The target was the gamma subunit of sarcosine oxidase from Alphaproteobacteria.

Its sequence was: MAKDTPSCLVSLPDLTVTESSVTLSVLRIRSPESVLQELSSAFGVAWAMTPNHVFGDAPEIAWLAPGEWALFAEADALRSRIETACAHLTHHLVDVSAGRRRWRVGGALARDLLAKGCSLDTDPRVFAPCQCAQTLLAHVRILLIPRSASDFDVIADVSLAGHLRAWLADAALEYQP

The starting design was a helical minibinder of 68 residues: GFDDFPFSDEVFEFLAELAERLGLDEEEYEELLEQFKYIAQRNGEDPEDFLSEYSEEELLAYFRSWFR

Folding the sequences together gives this model.
Amino acid sequence: MAKDTPSCLVSLPDLTVTESSVTLSVLRIRSPESVLQELSSAFGVAWAMTPNHVFGDAPEIAWLAPGEWALFAEADALRSRIETACAHLTHHLVDVSAGRRRWRVGGALARDLLAKGCSLDTDPRVFAPCQCAQTLLAHVRILLIPRSASDFDVIADVSLAGHLRAWLADAALEYQP
Amino acid sequence: GFDDFPFSDEVFEFLAELAERLGLDEEEYEELLEQFKYIAQRNGEDPEDFLSEYSEEELLAYFRSWFR
Repeated sequence: MAKDTPSCLVSLPDLTVTESSVTLSVLRIRSPESVLQELSSAFGVAWAMTPNHVFGDAPEIAWLAPGEWALFAEADALRSRIETACAHLTHHLVDVSAGRRRWRVGGALARDLLAKGCSLDTDPRVFAPCQCAQTLLAHVRILLIPRSASDFDVIADVSLAGHLRAWLADAALEYQP
Repeated sequence: GFDDFPFSDEVFEFLAELAERLGLDEEEYEELLEQFKYIAQRNGEDPEDFLSEYSEEELLAYFRSWFR
């Protein structure tokens, strides 16, 4: 299989599901509030401690848990900035790209498809771009990121990718003409 | 059972209050206990220390997305 080429699982007029690799690192910082200014300076953005928010650009950054963020870049590209900001704090930066898979779920039926296995309210009035959520989809831990009212990134552990891939394909069968 | 979780009474009381605020049923409450164990262990901390390090607002936000 091509390593970075998205594969199409579902291609319907109102529903697309594709699967691809994702470049992703996880940053953990103990007591991060003391380096908020340094982090902001190092990344050229207002570093957000706000839960479940997505911010930044190159890299995009998503809050995962207290003291923990996903940074959508290779760890090697981030290391200098992280060390500059956080050298005096306990911190860990780990490239997890090889351990994660990404699905893009899009179309007018995207929210209906997700609702078959996820209890999170994805209404765009309460779950919109610049937000994210860690939650369950078909009993699999995922990171869910809305890209529009009808377009979502789903990120999950590679060890569960086969299960999630099969579930997504099966769940979409009711939408076949 | 709570016997599967190495939490103090104070931790159980906090999590029970959190579960009430989230409107969790019994099965969801057990899942909350598992998720709390997971994040505390991932951070390399005892549950008591983890609770003291983070605000209730942050913990509520983290757990809310798993159920709501």

The target site was built mainly from strands and loops. It combined nonpolar side chains, including W63, P66, L120 and L136, with polar and charged ones, including R28, Q134, H139, R141 and D157. All structures and binding outcomes described here were predicted by computation, and none came from an experiment.

Each variant was made from, and compared with, the best design so far, called the reference. The first reference was the starting design, which the model could not place reliably on the target. All mutations were in the binder.

## Variant 1

The predicted effect of I39->Q + E45->Q + S65->A was negative. The mutations made a hydrophobic position in helix 2 polar, neutralised a loop charge and removed a hydroxyl from helix 4. Neither design had a dependable binding mode, so contacts could not explain the result.

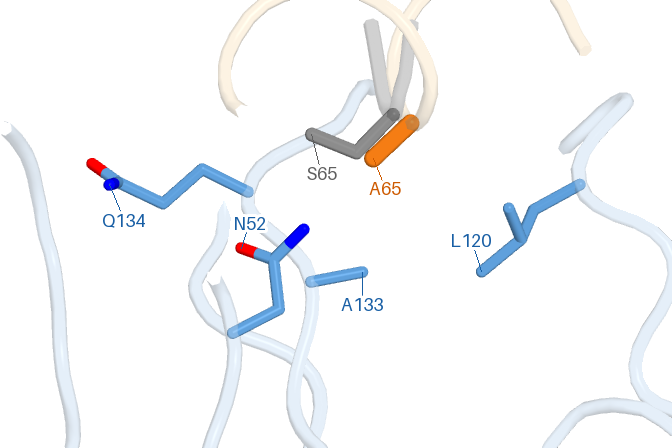
S65->A near target N52, L120, A133 and Q134, with the old side chain in gray, the new one in orange and target residues in blue. These views use one predicted model apiece and draw its polar contacts as dashes; the text goes by what most predictions agree on, which may be fewer bonds.

## Variant 2

With E53->Q + E58->V + F67->T, the design was less likely to bind, by the model. It lost an acidic group from each of helices 3 and 4, and an aromatic ring near the C-terminus. Its placement remained uncertain, and no single mutation could be blamed.

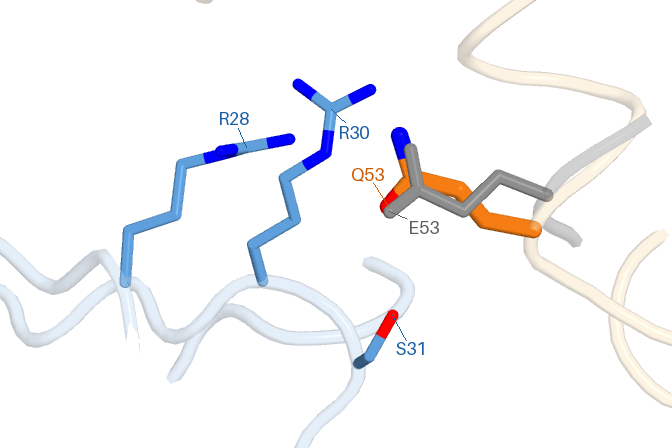
E53->Q with target R28, R30 and S31.

## Variant 3

Y62->H weakened predicted binding. Histidine put a smaller, more polar ring on helix 4, but without a reliable complex for either design the loss could not be traced to an interaction.

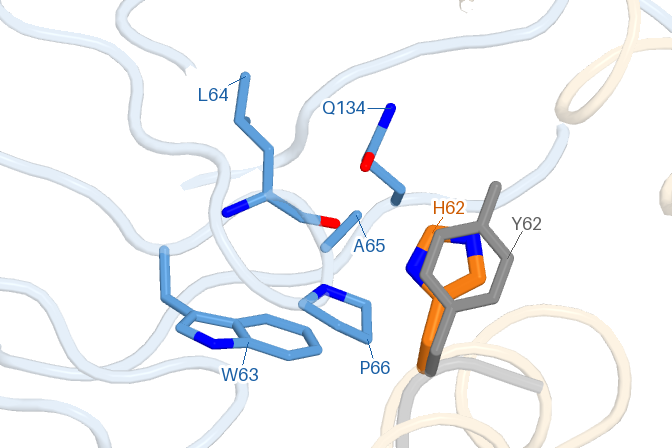
Y62->H beside target W63, L64, A65, P66 and Q134.

## Variant 4

E45->D + L59->N had a negative predicted effect. The loop acid was shortened, and a leucine in helix 4 became a polar residue less suited to helices. There were still no trustworthy contacts to interpret, and the starting design remained the reference.

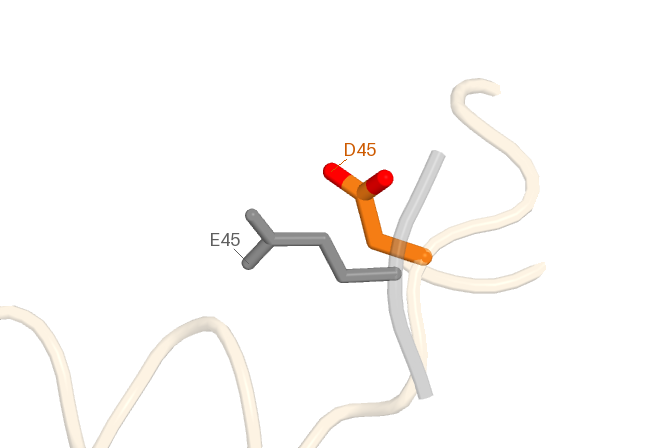
E45->D, with the old binder superposed on the new pose and no target residue near enough to draw.

## Variant 5

Predicted binding was stronger with R42->E + E53->Q + A61->V, which became the reference. The binder now took up a defined position. Its E42, in helix 2, formed a salt bridge with target R141, where the former arginine might have been repelled, although it also lay near the like charge of target D157. Binder Q53, in helix 3, grazed target R28 and R30, while V61, in helix 4, made a nonpolar contact with target P51. Any of these could have contributed, and no variant separated them.

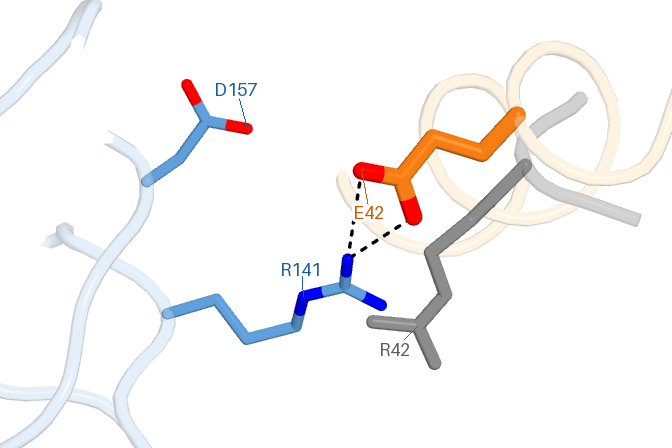
R42->E with target R141 and D157, the old binder superposed on the new pose.

## Variant 6

F14->A made the design far more likely to bind, by the model, and was carried forward. Neither side chain at this helix 1 position touched the target consistently, but the binder shifted. Its E34 gained packing against target L136 and H139 and a hydrogen bond to H139. Meanwhile, binder E31 lost its hydrogen bond to target H139, E45 its salt bridge to target R28, and Y62 its contact with target L64. Removing the bulky ring presumably acted indirectly, perhaps by changing how the helices settled together.

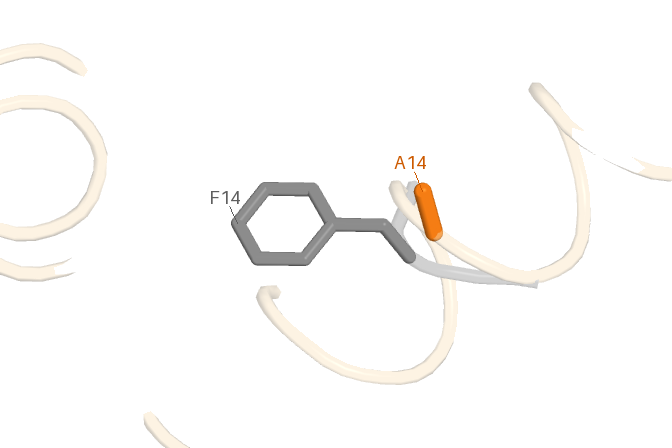
F14->A, with no target residue close enough to be shown.

## Variant 7

Predicted binding was far weaker after E58->Q. The glutamate, in helix 4, had rested against target P66, whereas the variant could no longer be placed reliably. Because the two side chains are similar in size, the charge probably mattered, though a contact with proline did not explain why.

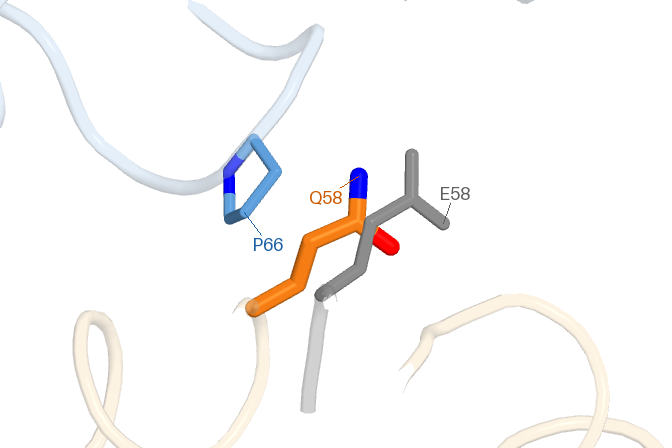
E58->Q next to target P66.

## Variant 8

The predicted effect of F50->Y + R68->Q was positive, and both mutations were kept. Binder position 50, in helix 3, had no persistent target contact before or after. At the C-terminus, glutamine preserved the arginine's packing against target L120 and D121 and added a hydrogen bond to the D121 backbone. That bond was a plausible source of the gain, but an effect of Y50 within the binder could not be excluded.

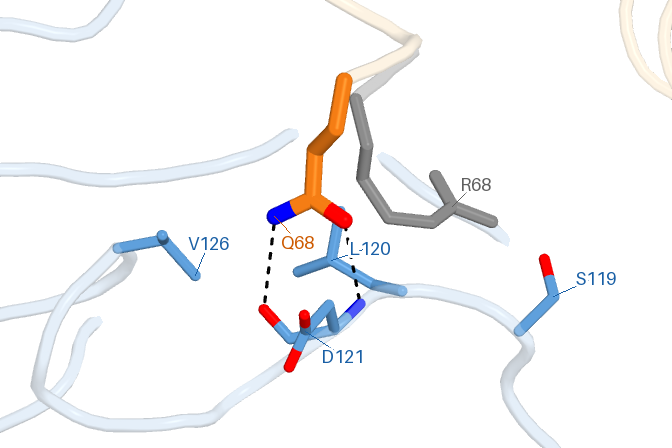
R68->Q among target S119, L120, D121 and V126.

## Variant 9

The model judged E58->Y + W66->Y far less likely to bind. In helix 4 of the reference, E58 lay against target P66, and W66 brushed target Q134 and R141. With tyrosine at both positions, no dependable binding mode remained. The result was consistent with a need for the acid at binder position 58, although the smaller ring at 66 may also have cost something.

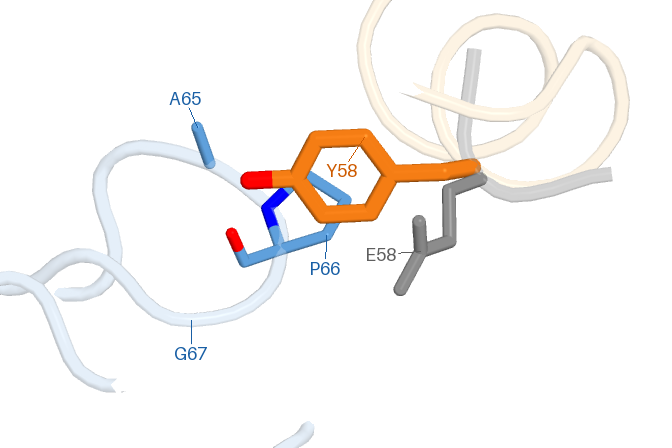
E58->Y with target A65, P66 and G67, the variant superposed on the earlier design's pose.

## Variant 10

N43->Y + Y62->M had a large negative predicted effect. Binder N43, in helix 2, had made no lasting target contact, while Y62 had lain against target A65 and P66. The variant's position on the target was uncertain. A flexible methionine may have been a poor substitute for the flat ring, but added bulk in helix 2 was another possible cause.

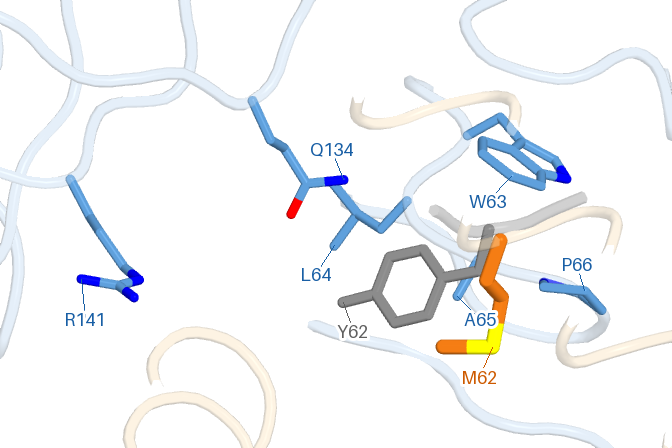
Y62->M with target W63 to P66, Q134 and R141.

## Variant 11

N43->L gave weaker predicted binding. Like asparagine, leucine made no regular contact with the target, yet nearby helix 2 residues lost interactions. Binder Q35 no longer packed against target R141, and binder Y38 lost both its contact with target L136 and its hydrogen bond to the target H139 backbone. Position 43 therefore seemed to influence how the helix was seated.

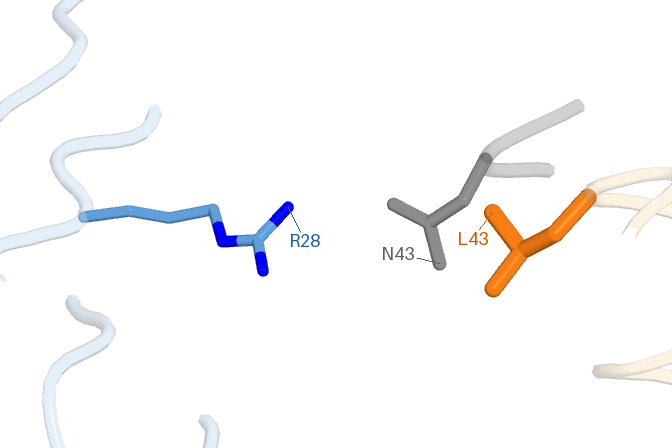
N43->L shown with target R28.

## Variant 12

With E31->P, binding became far less likely, by the model. The glutamate, in helix 2, had hydrogen-bonded to target S119 and leaned against target L136, whereas the variant had no reliable placement. Proline cannot make that side-chain bond and lacks the backbone amide hydrogen used in helices, so both the lost contact and local distortion were plausible causes.

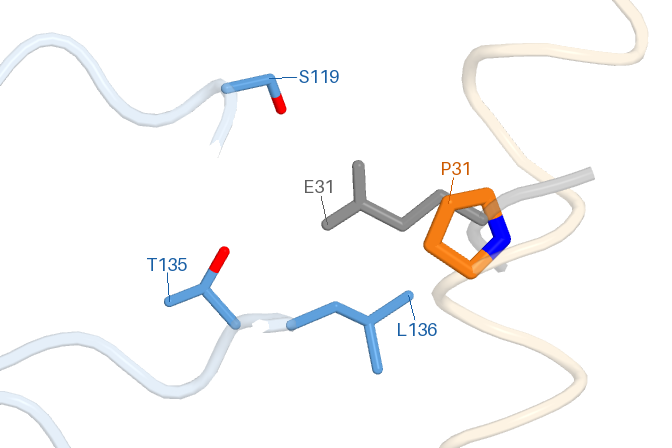
E31->P with target S119, T135 and L136, the variant superposed on the earlier design's pose.

## Variant 13

The predicted effect of Q35->R was strongly negative. From helix 2, glutamine had fitted against target T135, L136 and R141 and hydrogen-bonded to R141. Arginine exchanged all of this for a hydrogen bond to the target Q134 backbone. Binder E31 also lost its hold on target S119 and L136, and E34 its packing against that leucine. A longer, positive side chain was probably hard to accommodate beside target R141.

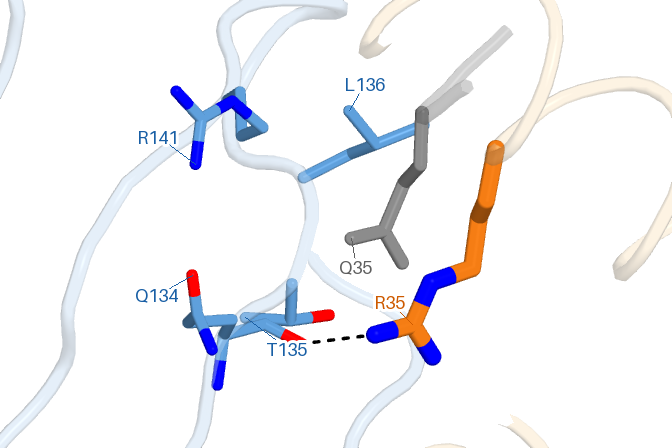
Q35->R facing target Q134, T135, L136 and R141.

## Variant 14

Q35->N + E45->M left predicted binding far weaker. Binder N35 kept the hydrogen bond and packing with target R141 but, being one methylene shorter, did not reach target T135 or L136. Binder loop position 45 had no stable target contact in either form. This suggested that glutamine's length mattered as well as its amide, although the methionine's share was unknown.

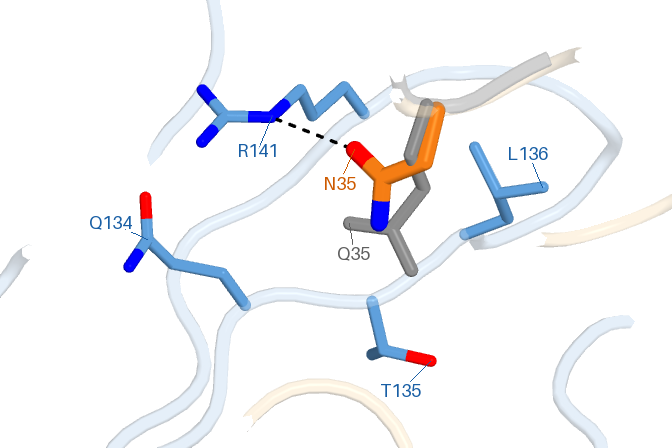
Q35->N alongside target Q134, T135, L136 and R141.

## Variant 15

By the model, the W66->Q variant was far less likely to bind. Tryptophan had only skimmed target Q134 and R141, and glutamine actually packed against Q134. Elsewhere, binder Q35 lost its packing with target R141, and binder E42 was no longer close to the like charge of target D157. These mixed changes hardly explained so large a loss. The indole may have supported neighbouring side chains or the binder's fold.

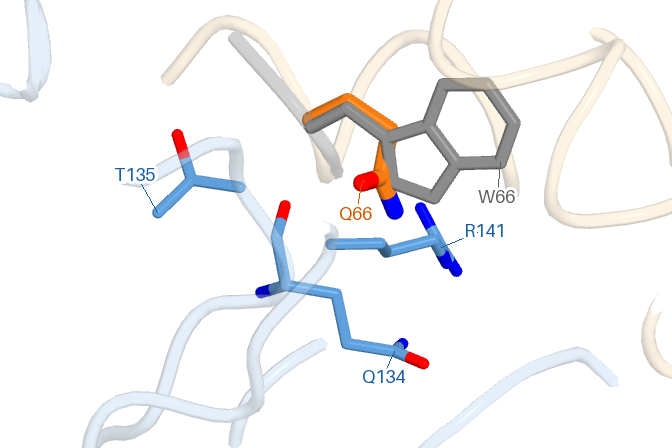
W66->Q near target Q134, T135 and R141.

## Variant 16

I39->V strengthened predicted binding and was retained. This helix 2 residue lay against target R141 both before and after, and binder W66 now packed against that arginine too. Trimming one carbon while keeping a branched, nonpolar side chain may have allowed a closer fit.

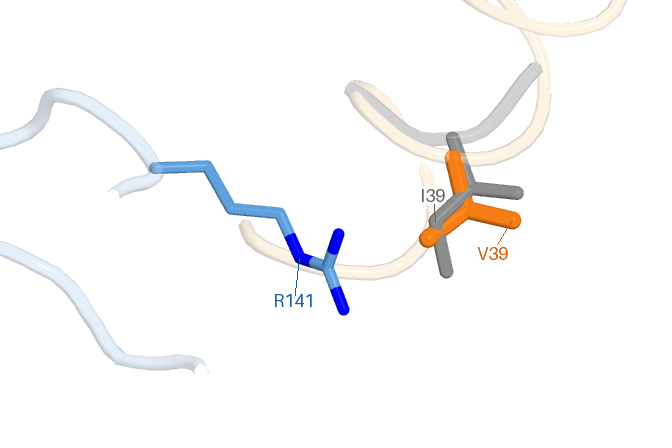
I39->V beside target R141.

## What the predictions favored

The best design was variant 16, which carried F14->A + I39->V + R42->E + F50->Y + E53->Q + A61->V + R68->Q and had far stronger predicted binding than the start.

Its sequence was: GFDDFPFSDEVFEALAELAERLGLDEEEYEELLEQFKYVAQENGEDPEDYLSQYSEEELLVYFRSWFQ

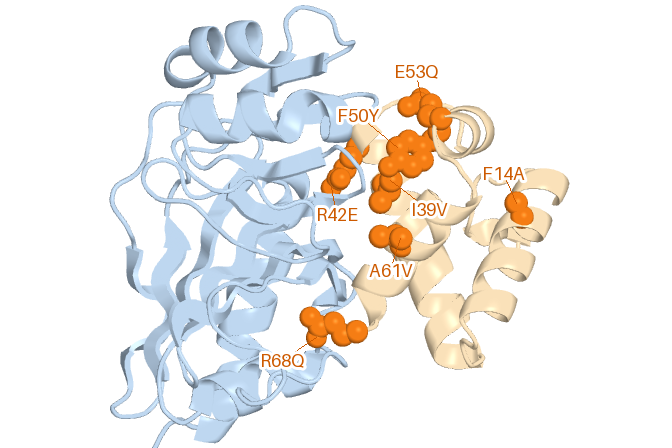
The final complex, with the target in pale blue, the binder in pale orange and side chains that differ from the start as orange spheres.

Binder helix 2 carried much of the modelled interface, along target L136, H139 and R141. The predictions favored side chains there that both packed and hydrogen-bonded: E31 bonding to target S119, E34 to target H139, Q35 to target R141, and the aromatic Y38 to the target H139 backbone. Valine was preferred to isoleucine at binder position 39. The case for binder E42 was less certain, since its salt bridge was absent from the final complex while target D157 remained close.

A second patch placed binder E58 and Y62 against target P66, and V61 and S65 against target W63. Binder Q53 and Y54 hydrogen-bonded to target R28, and Q68 rested on target L120, though without its earlier hydrogen bond. In helix 4, the predictions favored an acid at 58, tyrosine at 62, tryptophan at 66 and, more tentatively, valine at 61.

They argued against proline at binder position 31, arginine and probably a shorter amide at 35, and larger hydrophobic residues at 43. They also favored attention to residues with little direct contact, since reducing F14 brought a large predicted gain and replacing W66 a large predicted loss.